# Side-chain replacements in a nanobody against holo-[acyl-carrier-protein] synthase

The target is holo-[acyl-carrier-protein] synthase from Nitrosomonas europaea.

Target sequence: MIYGIGTDLVDPARIASSLERYGEQFARRVLADSEWPDYLEHIKPALFLAKRFAAKEAFSKATGTGLRAPVMFGNMAVQHDSQGKPYFEFQQELAEWIGQRGITRHHLSISDELTMVSAFVVLEK

Starting nanobody, numbered sequentially along the chain: EVQLVESGGGLVKPGGSLRLSCAASGFTFSDNSMFWFRQAPGKEREFVSAIFFDGSTHYADSVKGRFTISRDNAKNSLYLQMNSLRAEDTAVYYCVTRVFRSGKDTAYWGQGTLVTVSS

Folding the sequences together gives this model.
């Protein structure tokens, strides 16, 4: 059964502008602690952040709550499996919140083209 | 110019301790998060620990409870206290930061300091 779906579109140029304006504070607001190693090594920081921003916005829409504690950017991390497929890892508080709502599985897809990043999230109950 | 210079590496027996230091210059140290990475021979670089500009810390699971990251903003210095060292901790340890400057966002890596844990 589907609990919810969410999608988001992000222009990496807008992310680049936020980095220019706010520097590391912007990245700190977007990334969970565990995402920083990959961010540090990534050659396209604005694209990296745009993908995380879009994925996490899509998640917040799929829950139906938007970004409200515990559904916050810092409480979720985008990781990739051995085949490169993205998925979320959740901090303890958010993982518990998800379980309490009967959400049993999630699916995450991220695509990018030239000037646009899209993310799509499906939550199962 | 951003410079990161690690020191404190050496040879130590399993179960021993070492304290690494990183002297930083060329950027506003207190405004930037600082990181330790390591690279064992023939392996990819791996994350060890972070101390963010807000003072919070993060550790790789393999070192949690044994390593402690700290910083001294007055001395522009980053530290890694490594206790209960194991053979798998043998690596070159790098001090790392990411600095945004004049439209350029890039990572800076020190030269590394070698830690060898051997019987």

All structures and binding outcomes described here are computed predictions rather than measurements.

## CDR3 beside target P45

The first design makes the binder replacement D105->Y. Its affinity for the target is estimated to be far higher than that of the starting nanobody. D105 hydrogen-bonds to target Y39 and rests against target P45, whereas tyrosine keeps only the proline contact. An aromatic ring may suit that nonpolar neighbor better than a carboxylate, which is costly to remove from water.

The whole binder also shifts, so the gain need not be local. Binder S33 trades its hydrogen bonds to target E24 for packing, binder F35 and F37 reach target E24 and W36 respectively, and binder F47 leaves target P37. This design becomes the template, the best design so far and the one on which further replacements are made.

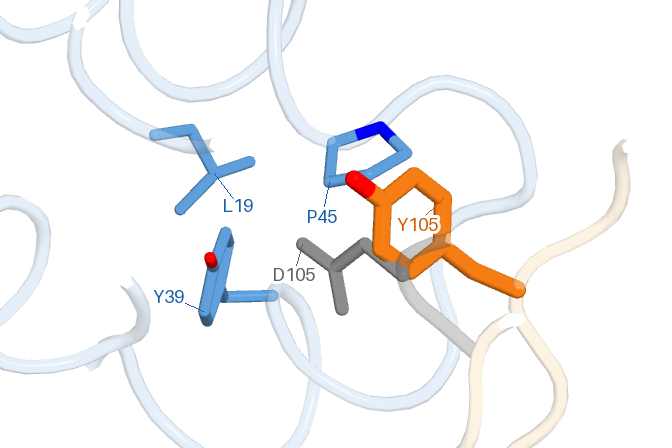
D105->Y near target L19, Y39 and P45, with the old side chain in gray, the new one in orange and target residues in blue. The close-ups each come from a single predicted structure, whose polar contacts are dashed; a bond that most other predictions lack is treated as absent in the text.

## CDR2 along target Q25 and R28

For S56->T, computed binding is essentially unaltered. Serine only grazes target Q25, while threonine forms a hydrogen bond with it. Such a bond may do little more than replace one made with water, which would explain the lack of gain. The template keeps S56.

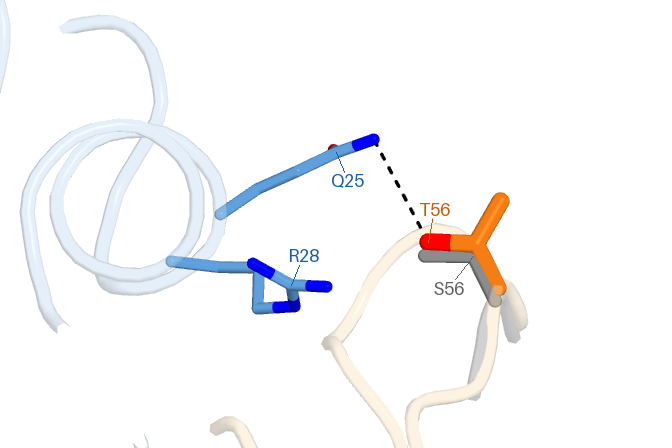
Binder S56->T beside target Q25 and R28.

For binding to the target, T57->D is predicted to be inconsequential. Threonine has only a glancing contact with target R28, and aspartate finds no lasting partner. Placing an acid in the neighborhood of an arginine does not guarantee a salt bridge. T57 stays.

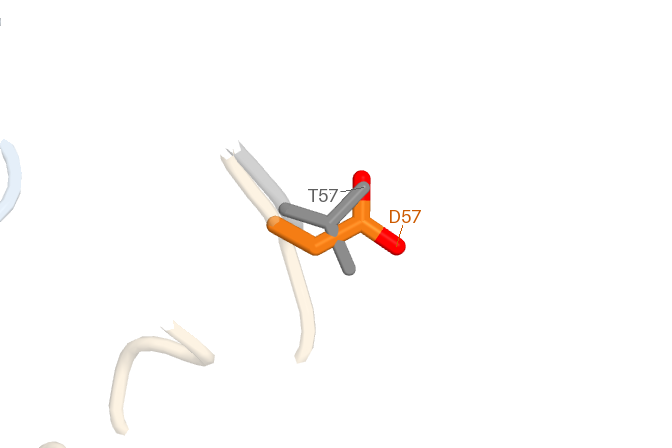
Binder T57->D, with no target residue close enough to be drawn.

Predicted affinity for the F52->N design goes down sharply. Phenylalanine lies against target E24, Q25 and R28, whose polar tips sit on hydrocarbon stems. With asparagine, the binder cannot be placed reliably, so there are no new contacts to interpret. A small amide probably cannot cover those stems as a broad ring does. The template retains F52.

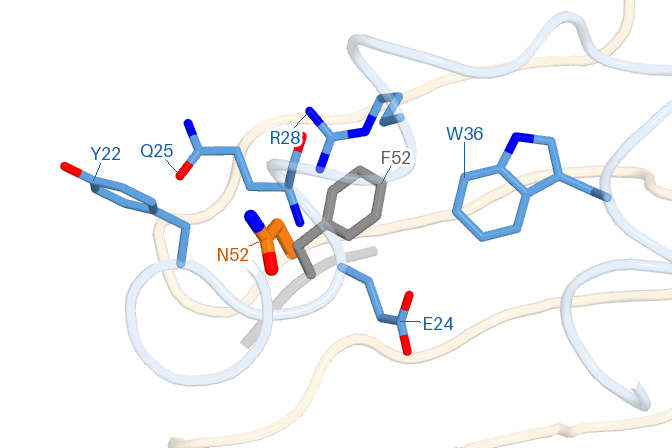
Binder F52->N with target Y22, E24, Q25, R28 and W36.

## CDR1 and CDR2 around target E24

The next design combines D31->S with F53->R, and its affinity is estimated to be higher than the template's. Binder position 31 has no persistent target contact in either form. F53 packs against target Y22 and G23, while arginine lightly brushes the target from E20 through G23.

Arginine could be favored near the end of this helix, where backbone carbonyls are often available, and both replacements make the binder more positive opposite a surface with several acids. The sparse contacts do not settle the cause, and neither replacement is tested alone. Both enter the template.

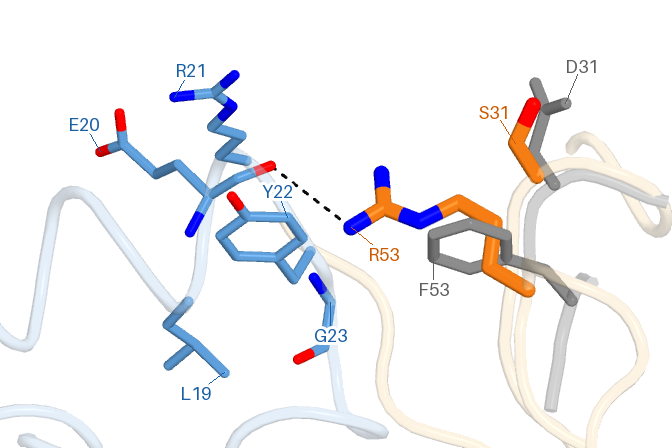
Binder F53->R and D31->S with target L19, E20, R21, Y22 and G23.

For S33->A, computed binding is slightly tighter. Both side chains rest on target E24, and elsewhere binder R98 loses a hydrogen bond to the backbone of target L40. Since serine no longer hydrogen-bonds to the glutamate, its hydroxyl may be dispensable, with a methyl group enough for packing. A33 is carried forward.

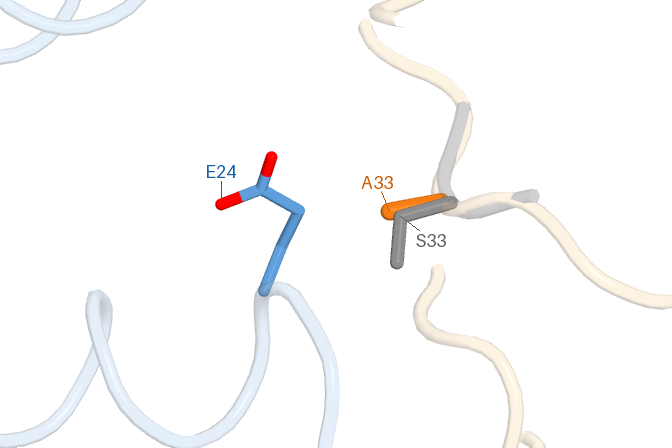
Binder S33->A beside target E24.

For binding to the target, F52->K is predicted to be very harmful. In the current template the ring contacts target W36 as well as E24, Q25 and R28, but the lysine design yields no dependable bound arrangement. Lysine might seem a match for target E24, yet it lacks a flat face and could bring positive charge near target R28. Loss of ring packing would account for both this result and the asparagine one. F52 remains.

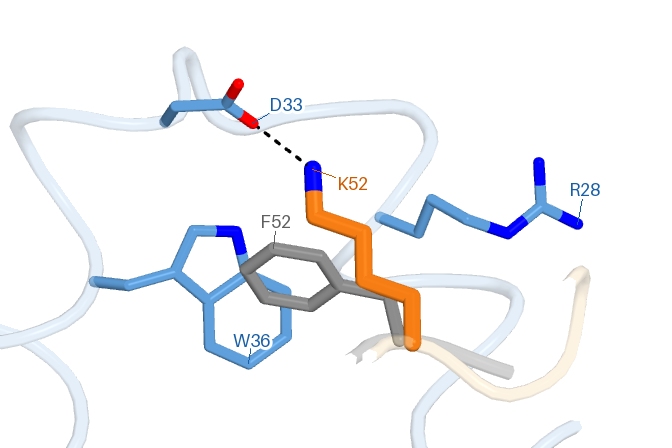
Binder F52->K with target R28, D33 and W36, the old binder being superimposed on the new pose.

## The CDR loops and the surface around target L40

Predicted affinity for the design pairing R53->V with R98->H falls steeply. In the template, R53 now hydrogen-bonds to the backbone of target R21 and Y22, whereas valine makes no sustained contact. R98 forms a salt bridge with target E24, hydrogen-bonds to both the backbone and side chain of target Y39, and lies against target Y39, L40 and P45.

Histidine still touches target E24, Y39 and L40, but it offers a hydrogen bond in place of the salt bridge and gives up the bonds to Y39. New hydrogen bonds from binder S56, T57 and Y105 do not compensate. The reach and charge of arginine probably matter, although the loss cannot be divided between the two positions. The template keeps both arginines.

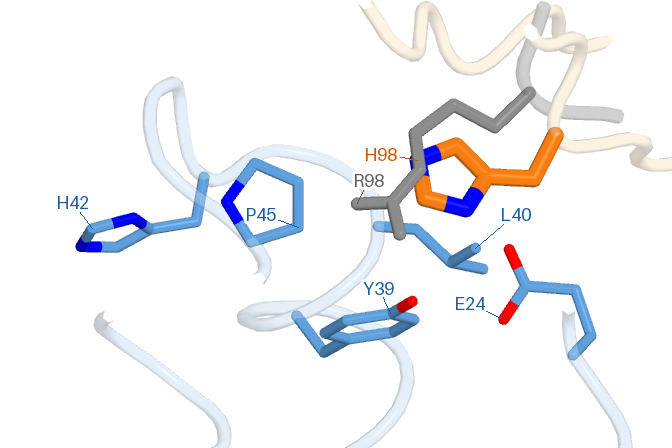
Binder R98->H with target E24, Y39, L40, H42 and P45.

With F35->V and Y105->W together, affinity is estimated to be far lower than the template's. F35 spans target E24, W36 and L40, while valine reaches only L40. Tryptophan keeps the contact with target P45 and adds target L19 and G23, and elsewhere binder R53 loses its bond to the backbone of target R21. A gap left by valine is a plausible cause, but the bulkier tryptophan could also disturb the fit. Neither replacement is kept.

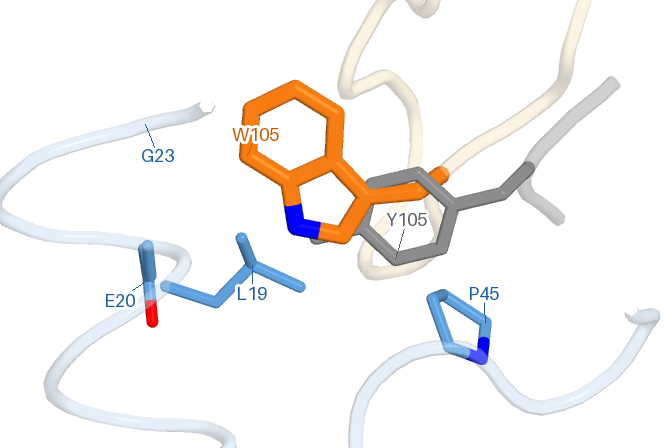
Binder Y105->W with target L19, E20, G23 and P45.

For R98->Q combined with R101->L, computed binding is much weaker. R101 has no stable target contact in the template, whereas R98 links target E24 to the patch around target Y39. The new design has no trustworthy placement on the target. Glutamine is shorter than arginine and uncharged, which makes position 98 the likelier cause, though an indirect effect of leucine on the loop cannot be excluded. The template is unchanged.

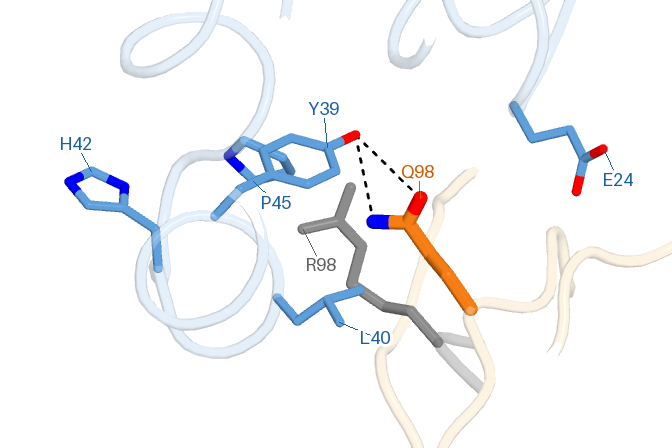
Binder R98->Q with target E24, Y39, L40, H42 and P45.

## The CDR3 rim near target E41

For binding to the target, the pair V99->I and A107->P is expected to make little difference. Neither side chain at binder position 99 engages the target consistently. At position 107, alanine touches target L40 and proline touches target E41 instead. Added hydrogen bonds from binder S56 and T57 to target R28, and contact between binder Y105 and target L19, bring no net gain. The pair is not carried forward.

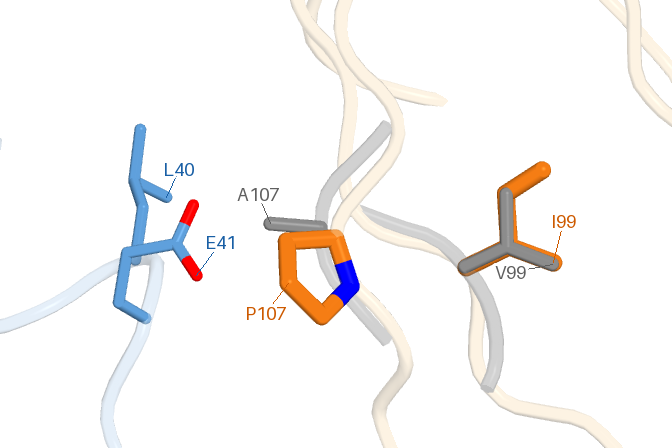
Binder A107->P and V99->I with target L40 and E41.

Predicted affinity for the T106->I design stays about the same. Neither residue holds a contact with the target, so the added hydrocarbon presumably has nothing to pack against. Binder R98 regains its hydrogen bond to the backbone of target L40 without evident benefit. T106 stays.

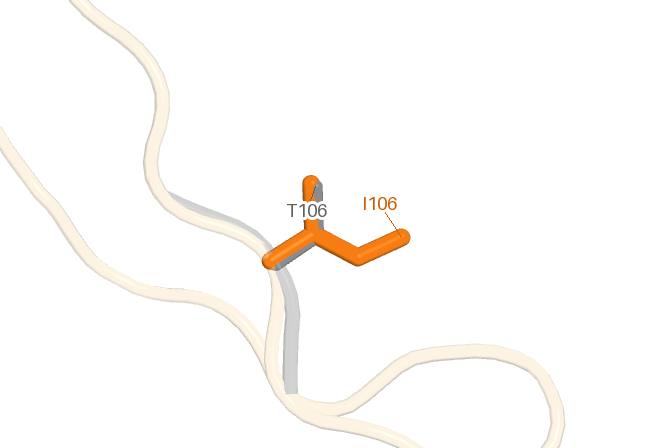
Binder T106->I, with no target residue near enough to be shown.

## CDR2 across target R21 to D33

The H58->E design's affinity is estimated to be far below the template's. Histidine lies against target R28 and hydrogen-bonds to both R28 and target D33. Glutamate keeps the packing and forms a salt bridge with R28, but it also places negative charge close to D33. Elsewhere, binder F52 loses target W36 and binder D54 loses target Q25, while binder S56 and T57 gain hydrogen bonds.

Repulsion and this rearrangement probably outweigh the salt bridge. Neutral histidine can both donate and accept hydrogen bonds, which suits a site between opposite charges. The template keeps H58.

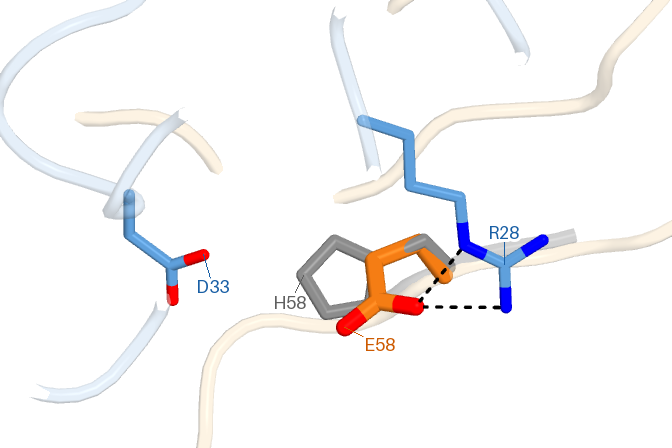
Binder H58->E with target R28 and D33.

For F52->Q together with R53->W, computed binding is far weaker. The template uses these positions to pack against target E24, Q25, R28 and W36 and to bond to the backbone of target R21 and Y22. The new design gives no reliable complex for comparison. The outcome agrees with the other designs that remove F52, although tryptophan may contribute. Neither replacement is adopted.

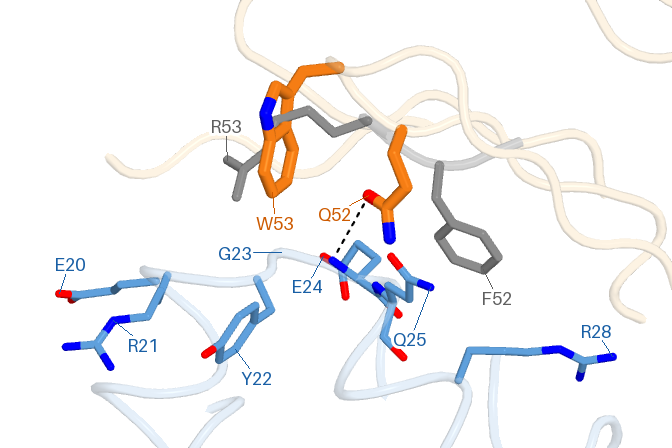
Binder F52->Q and R53->W with target E20 through Q25 and R28.

## The assembled interface

The best design carries D31->S, S33->A, F53->R and D105->Y. It is predicted to bind far better than the starting nanobody, and its interface is modelled with confidence.

Final sequence: EVQLVESGGGLVKPGGSLRLSCAASGFTFSSNAMFWFRQAPGKEREFVSAIFRDGSTHYADSVKGRFTISRDNAKNSLYLQMNSLRAEDTAVYYCVTRVFRSGKYTAYWGQGTLVTVSS

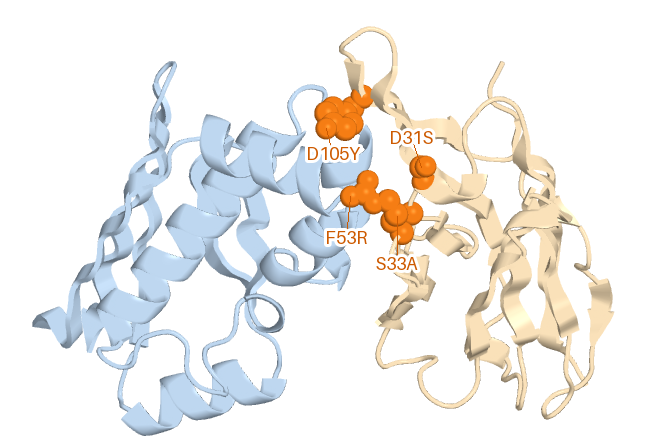
The whole final complex, with the target in pale blue, the binder in pale orange and side chains that differ from the start as orange spheres.

The predictions favor aromatic side chains against this target's helices. Binder F52 covers target E24, Q25, R28 and W36, binder F35 spans target E24, W36 and L40, and tyrosine is much preferred to aspartate at binder position 105, beside target P45. Framework residues F37 and F47 extend the binder's packing, and its R45 and W109 engage target E41, though none of these is varied.

Around the rings, the models favor polar groups that satisfy several partners. Binder R98 joins target E24 and Y39, and binder H58 bridges target R28 and D33. Binder R53 reaches the target backbone, although its benefit is seen only together with S31. Alanine is slightly preferred to serine at binder position 33.

The predictions argue against polar or charged substitutes for binder F52 and against an acid at position 58. Designs that shorten binder R98 or F35 also fare poorly, though that evidence comes from paired replacements. The changes tried at binder positions 56, 57, 99, 106 and 107 offer little predicted gain, even when they add hydrogen bonds.